User: The target is a rhodanese-related sulfurtransferase from Acidobacteriota, possibly one domain of it: MALEVEQIRSLEMSELNLITKLADWYSQQCNGEWEHRSGIDIGTLDNPGWILKVNLRETPLEAVKFEPISATKGESDWIDCQKRDGQFVGAGDPSKLALILEHFLRFAGKL

The starting design is a 67-residue minibinder: MSEEFREFIIAGLLAFLEASRAYVENPDEDIRIRLTIRGNRARFTVTDPDGNVYEIVRELPFRRRRQ

The predicted pose of the binder on its target:
């Protein structure tokens, strides 16, 4: 059914907003073909951290330039977002998942 | 896109975020988390430190196919 109210309250409102906007973007790209070849992948890294990959081919973002983001302040404070090979690739330490999502969504014009 | 599809993707992403909180709190553990969203399907996988794999696949009530 619907999510529990306590689960929603345990998330920051900004995280809920990011999730909603990502889902909206994905839905807008679905045309019966794009989503079956590629879509969205989010996973953990071994040393540790997050990685987000979003296929941009055959979306309006394929032709849009993304200014790479790279900041390293230590093993536990780093972020690296770039567009390459037709994909947005954002990675960061375990605390950076929301920031990675923000960078993608700003790039996609949703923030 | 249908409201049901949108709500399904949001629910999958929220469940993923909830599971990820344990990872953030204990990043040194050998826990792997993946979310893959393709077509009408969301696949959520967790691998625990012992190597056991737990997988949830959620499918939407209808599918879209184009040539």

Where does it sit?

Expert: Its first helix lies against target Ile19, Ala23, Tyr26 and Trp50, while its first strand pairs with the target strand from Ile40 to Thr44. Structures and effects alike come from a model's assessment of the interface, with nothing measured in a lab. Each mutant is compared with the template, the best design so far, and every replacement is in the binder.

User: Helix residue Ile9 rests against target Ala23 and Tyr26. What does I9L do?

Expert: Predicted binding is unchanged, so the template stays. Leucine reaches the same two residues, probably because it is similar in size and equally nonpolar.

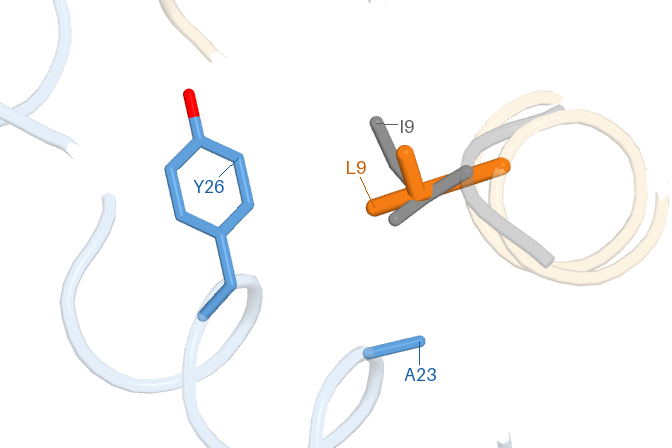
I9L beside target Ala23 and Tyr26, with the old side chain gray, the new one orange and target residues blue. In every panel, a dashed line is a polar contact in that particular model; the text goes by what most predictions agree on, which may be fewer bonds.

User: What about L13W + Y23M + R38I? Leu13 touches target Ile19 and Leu22. Tyr23 meets target Thr44, Trp50 and Pro94 and hydrogen-bonds to the Leu45 and Gly49 backbone. Arg38 contacts target Ser38 and forms a salt bridge with Asp41.

Expert: The modelled interaction gets weaker. The binder shifts, with Trp13 against target Ile19, Leu97 and Leu101, and Met23 against target Thr44, Pro48 and Trp50. The tyrosine's hydrogen bonds and the arginine's salt bridge disappear; either loss, or the added bulk, could contribute.

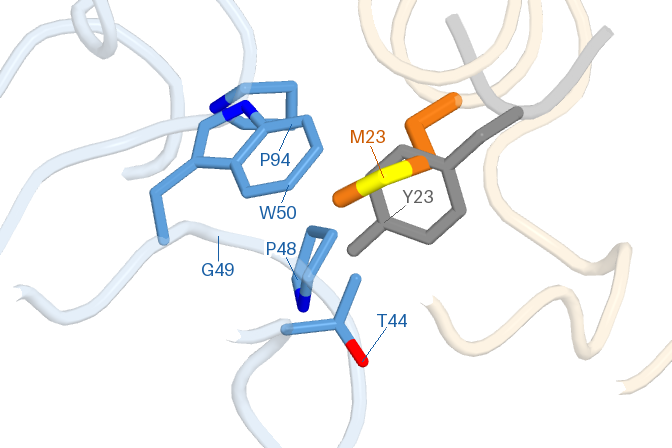
Y23M with target Thr44, Pro48, Gly49, Trp50 and Pro94, the old binder overlaid on the new pose.

User: And R66M, at a loop residue with no lasting target contact?

Expert: It leaves predicted binding unchanged. Methionine finds no steady partner either, suggesting that this charge matters little to the interface.

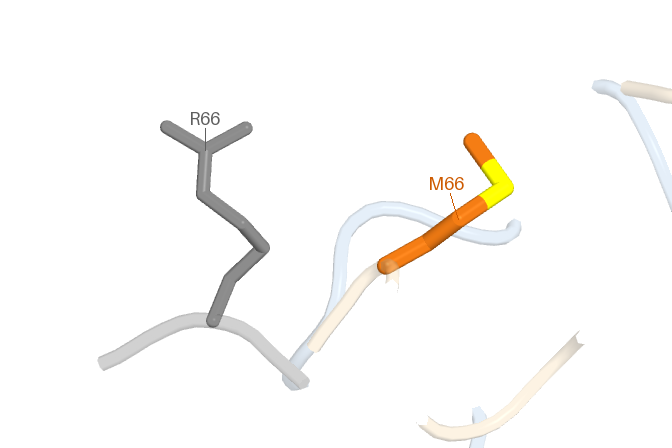
R66M with the old binder overlaid on the new pose and no target residue nearby.

User: How does I9A + F16Y + P27D fare? Ile9 contacts target Ala23 and Tyr26, helix residue Phe16 meets target Ile42 and Trp50, and loop residue Pro27 touches target Pro48.

Expert: Predicted binding is greatly reduced, and the binder cannot be placed reliably. Shrinking one nonpolar contact while adding polarity at two others may be too disruptive, but the effects cannot be separated.

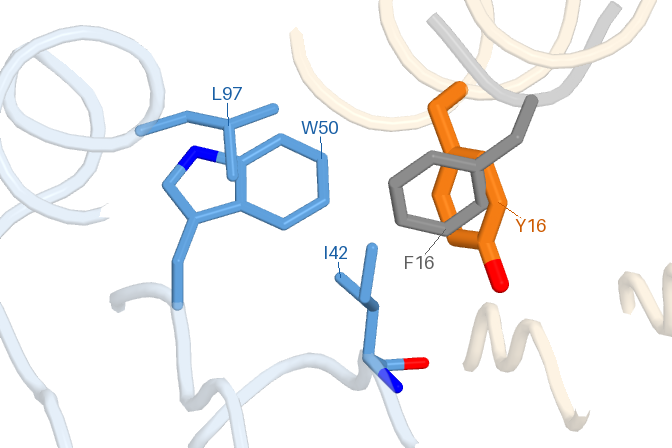
F16Y with target Ile42, Trp50 and Leu97.

User: Strand residue Arg34 only grazes target Ile42 and Gly43. What happens with R34S?

Expert: The modelled interaction holds steady. Serine brushes the same residues, so the long charged side chain seems dispensable here.

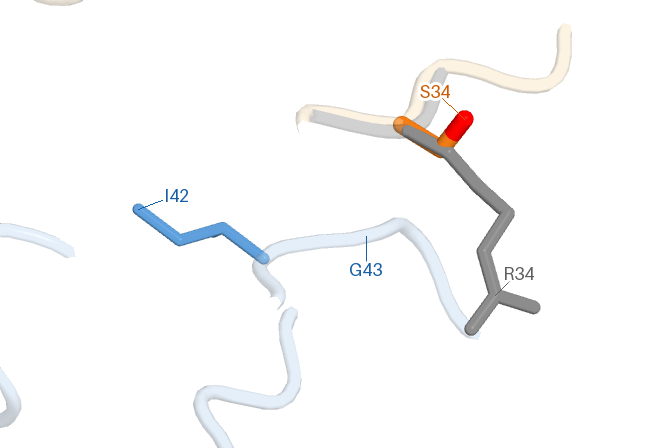
R34S beside target Ile42 and Gly43.

User: What of I9L + D28N + I31V? Ile9 lies on target Ala23 and Tyr26; in the binder's loop, Asp28 has no steady partner and Ile31 skims target Thr44.

Expert: Predicted binding is unchanged. All three positions behave much as before, which fits such conservative replacements.

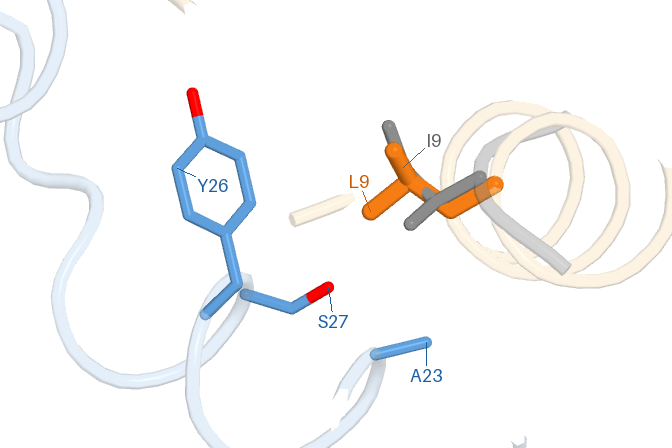
I9L with target Ala23, Tyr26 and Ser27.

User: And L17W + T36F + I37Q? Helix residue Leu17 touches target Ile19. On the strand, Thr36 hydrogen-bonds to target Asp41, while Ile37 contacts target Tyr26 and pairs with the Ile40 backbone.

Expert: The modelled interaction gets much weaker. No dependable pose emerges, so contacts offer no explanation. Crowding at the helix and reversed polarity at two strand positions are both plausible causes.

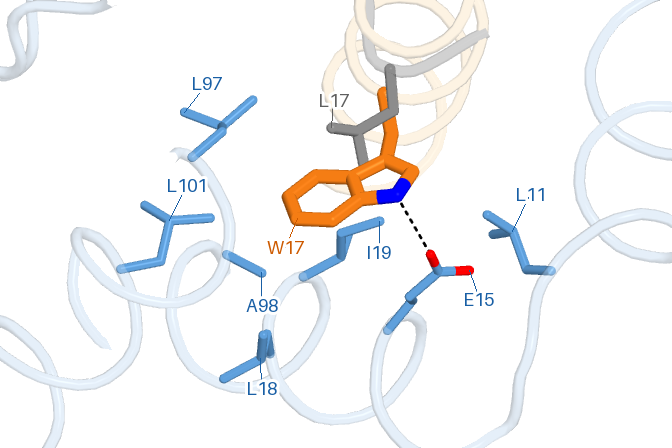
L17W among target residues including Glu15, Ile19, Leu97 and Leu101.

User: At the binder's N-terminus, Met1 touches target Cys30. What does M1P do?

Expert: Predicted binding is greatly improved, and this mutant becomes the template. Pro1 sits against target Ser27, and binder Phe16 gains contacts with target Gly43 and Leu97. Proline's constrained backbone may steady the start of the helix and help it seat.

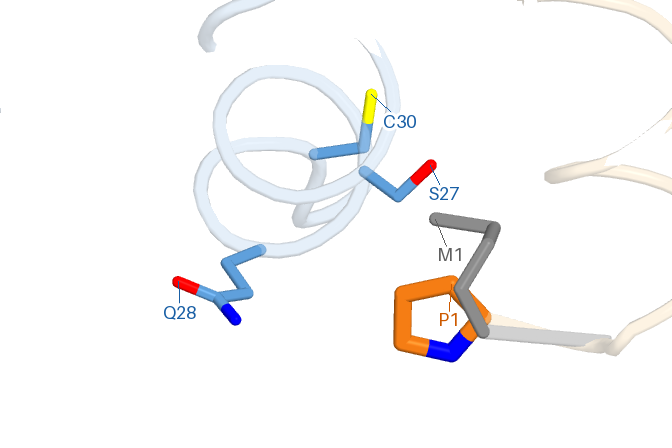
M1P with target Ser27, Gln28 and Cys30.

User: How about F5N + L14A + L35M? On the helix, Phe5 covers target Tyr26, Ser27 and Cys30, and Leu14 touches target Ile19. Strand residue Leu35 lies against target Ile42 and pairs with its backbone.

Expert: Predicted binding is sharply reduced. Asn5 hardly reaches target Ser27, Ala14 contacts target Leu11 instead, and Met35 keeps only the backbone bond. Lost nonpolar packing across the three sites is the likely cost.

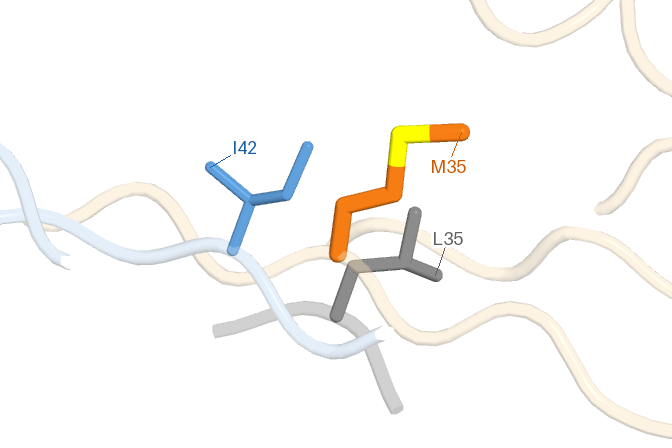
L35M beside target Ile42.

User: What follows from R6K + L35F + T36R? Helix residue Arg6 forms a salt bridge with target Asp24, Leu35 contacts target Ile42, and Thr36 hydrogen-bonds to target Asp41.

Expert: The modelled interaction gets weaker. Lys6 preserves the salt bridge, but Phe35 retains only backbone pairing, and Arg36 touches target Asp41 without the hydrogen bond. The strand may fit less well, despite a new salt bridge from binder Arg34 to that aspartate.

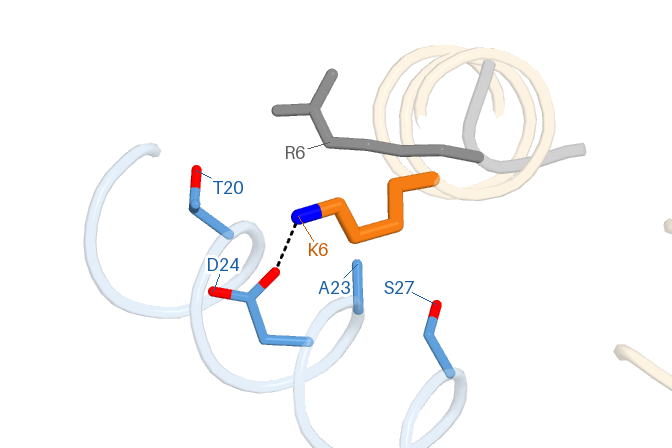
R6K with target Thr20, Ala23, Asp24 and Ser27.

User: Val24, late in the helix, touches target Pro94. What about V24M?

Expert: Predicted binding is unchanged. Methionine also reaches target Thr44, Gly49 and Trp50, but binder Tyr23 loses its hydrogen bond to target Gly49, and other contacts come and go. Gains and losses may cancel.

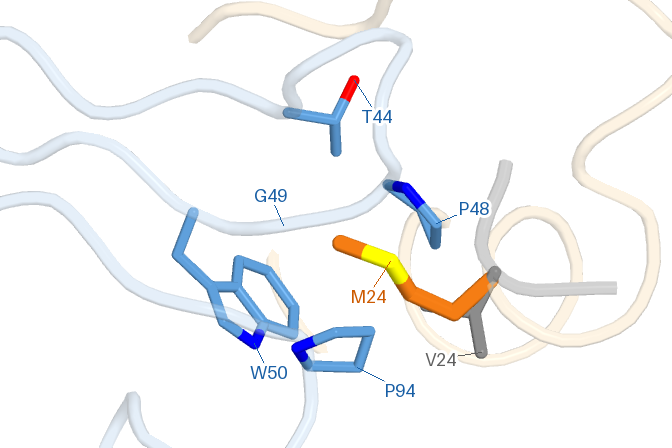
V24M with target Thr44, Pro48, Gly49, Trp50 and Pro94.

User: And I33V? Strand residue Ile33 leans on target Thr44 and hydrogen-bonds to it through the backbone.

Expert: The modelled interaction stays about the same. Valine loses that packing but keeps the hydrogen bonds, suggesting that strand pairing matters more here than one extra carbon.

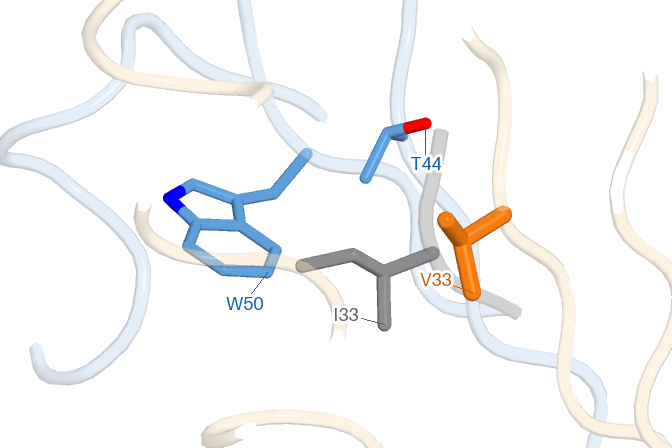
I33V beside target Thr44 and Trp50.

User: What does F16W + S20I + R32T do? Phe16 nestles among target Ile42, Gly43, Trp50 and Leu97. Ser20, a helical turn along, touches target Trp50, and strand residue Arg32 forms a salt bridge with target Asp46.

Expert: Predicted binding is greatly reduced. The binder moves, Trp16 has no stable contact, and the salt bridge is gone, although Ile20 still meets target Trp50. Two enlarged neighbours may overfill this space.

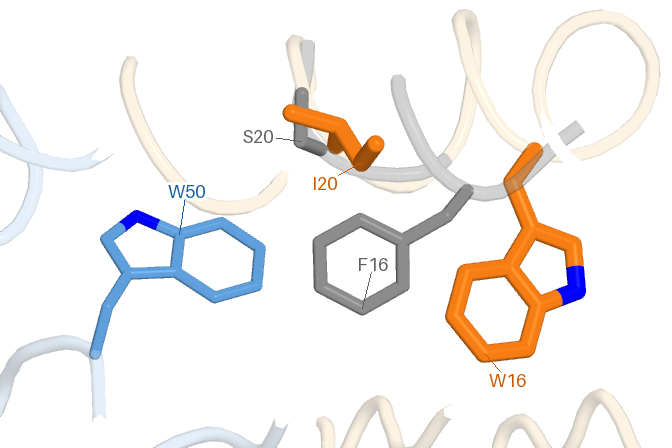
F16W + S20I near target Trp50, the old binder overlaid on the new pose.

User: How does I10H + R21K + E25A fare? All are on the helix: Ile10 touches target Thr20 and Ala23, Arg21 forms a salt bridge with target Glu15, and Glu25 has no steady partner.

Expert: The modelled interaction gets stronger, and all three replacements join Pro1 in the template. His10 contacts target Ile19 and Thr20, hydrogen-bonding to the latter, while Lys21 keeps the salt bridge. A ring that both packs and bonds to a hydroxyl may explain the gain, though this mutant does not isolate it.

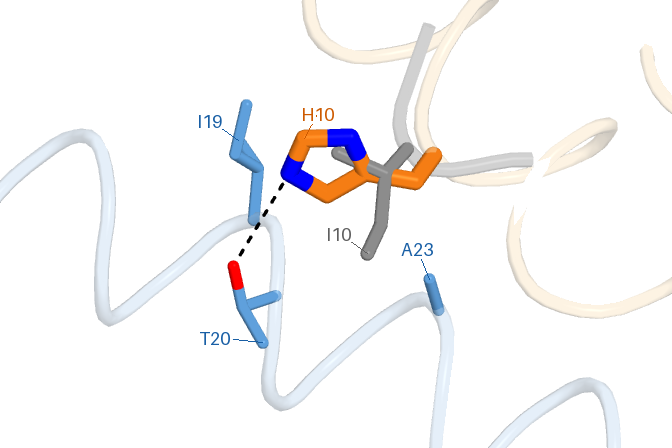
I10H with target Ile19, Thr20 and Ala23.

User: What about I9L + I31V + P49S? Ile9 contacts target Ala23 and Tyr26, Ile31 grazes target Thr44, and loop residue Pro49 has no lasting target contact.

Expert: Predicted binding is greatly reduced. These positions keep their contact patterns, which leaves the drop unexplained. The first two replacements are tolerated in the starting design, so Pro49 may support the binder's fold, but the template differs too.

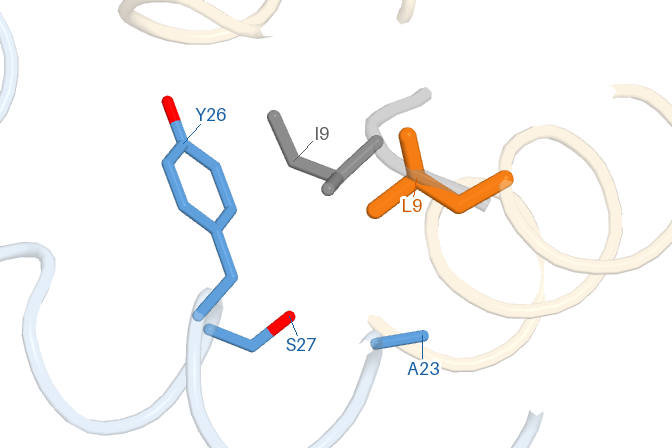
I9L beside target Ala23, Tyr26 and Ser27.

User: And I9K + I37V + R65Y? Ile9 rests on target Ala23 and Tyr26, Ile37 meets target Tyr26 and the Ile40 backbone, and Arg65 in the binder's tail has no steady partner.

Expert: The modelled interaction gets far weaker. In a shifted pose, Lys9 trades its packing for a salt bridge with target Asp24, Val37 keeps both partners, and Tyr65 reaches target Ser27 and Gln28. A charge on the nonpolar face, or the newly engaged tail, may displace the helix.

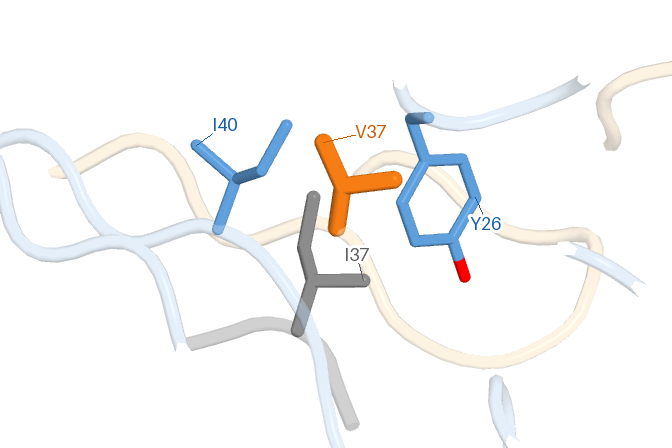
I37V with target Tyr26 and Ile40.

User: What does F16N do alone, given the ring's contacts with target Ile42, Gly43, Trp50 and Leu97?

Expert: Predicted binding is sharply reduced, with no trustworthy placement of the binder. Small, polar asparagine probably cannot replace an aromatic ring in this hydrophobic patch.

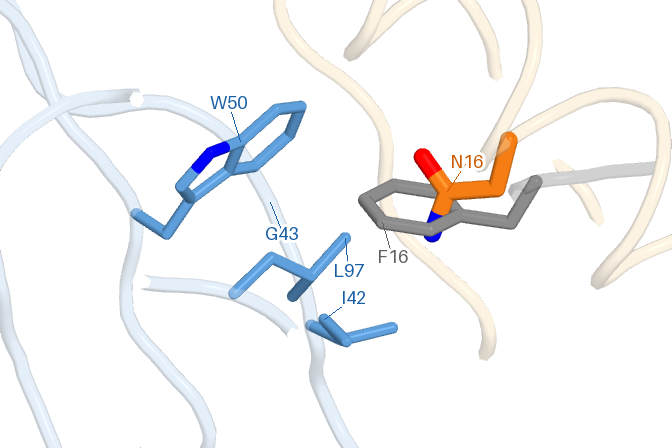
F16N overlaid on the template's pose, with target Ile42, Gly43, Trp50 and Leu97.

User: Binder Lys21 forms a salt bridge with target Glu15. What happens with K21R?

Expert: Predicted binding is unchanged, and lysine stays. Arginine touches target Glu12 instead, suggesting that this salt bridge is dispensable and that R21K contributes little to the earlier gain.

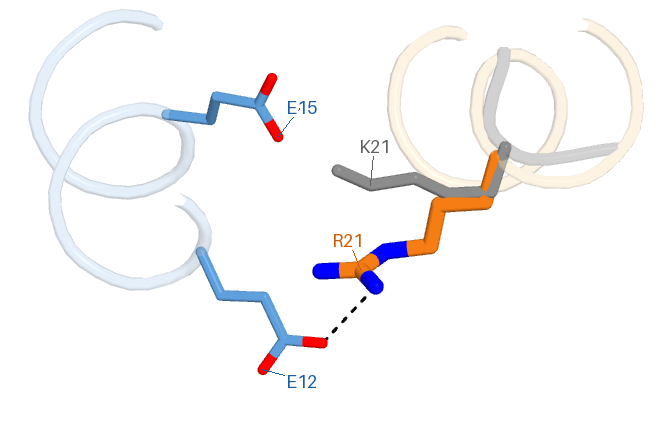
K21R with target Glu12 and Glu15.

User: How about I9L + R34S + T36E? Ile9 touches target Ala23 and Tyr26, Arg34 skims target Ile42 and Gly43, and Thr36 hydrogen-bonds to target Asp41.

Expert: The modelled interaction gets much weaker. Leu9 and Ser34 keep the same neighbours, but Glu36 puts a negative charge beside target Asp41, and binder Leu35 loses its packing against target Ile42. Repulsion is the likeliest cause, since the other two replacements are individually neutral, albeit in the starting design.

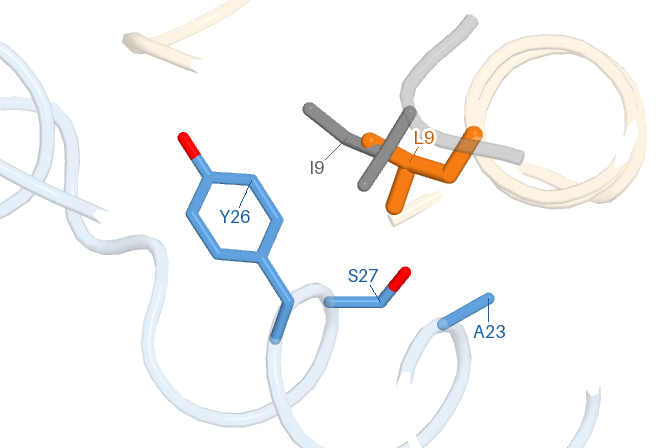
I9L near target Ala23, Tyr26 and Ser27.

User: Which design comes out best overall?

Expert: The one carrying M1P + I10H + R21K + E25A. Its interface is confidently modelled, and predicted binding is greatly improved over the start.

Its sequence is: PSEEFREFIHAGLLAFLEASKAYVANPDEDIRIRLTIRGNRARFTVTDPDGNVYEIVRELPFRRRRQ

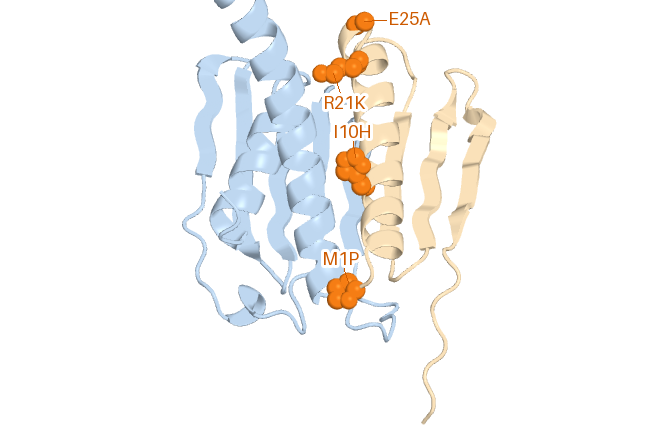
The whole complex, with the target pale blue, the binder pale orange and side chains that differ from the start as orange spheres.

User: What does this target want from a binder?

Expert: The predictions favor a largely nonpolar helix face beside a paired strand. The clearest case is binder Phe16, whose ring fills the patch around target Ile42, Trp50 and Leu97. Binder Phe5, Ile9, Leu13, Leu14 and Leu17 extend that face, and Tyr23 adds hydrogen bonds, though the case for keeping them rests on contacts and combined replacements. Proline is favored at position 1, and possibly histidine at 10, opposite target Thr20. A positive side chain at 6 complements target Asp24.

On the strand, binder positions 33, 35 and 37 pair with the backbone of target Thr44, Ile42 and Ile40. The predictions favor aliphatic side chains there, with binder Thr36 and Arg38 offering a hydrogen bond and a positive charge to target Asp41. Positions 24, 33, 34 and 66 each tolerate the single replacement tried, and 21 takes lysine or arginine.

The predictions argue against a small polar residue at 16 and, less directly, against charge at 9, an acid at 36, tryptophans crowded into the helix face, and removing binder Pro49.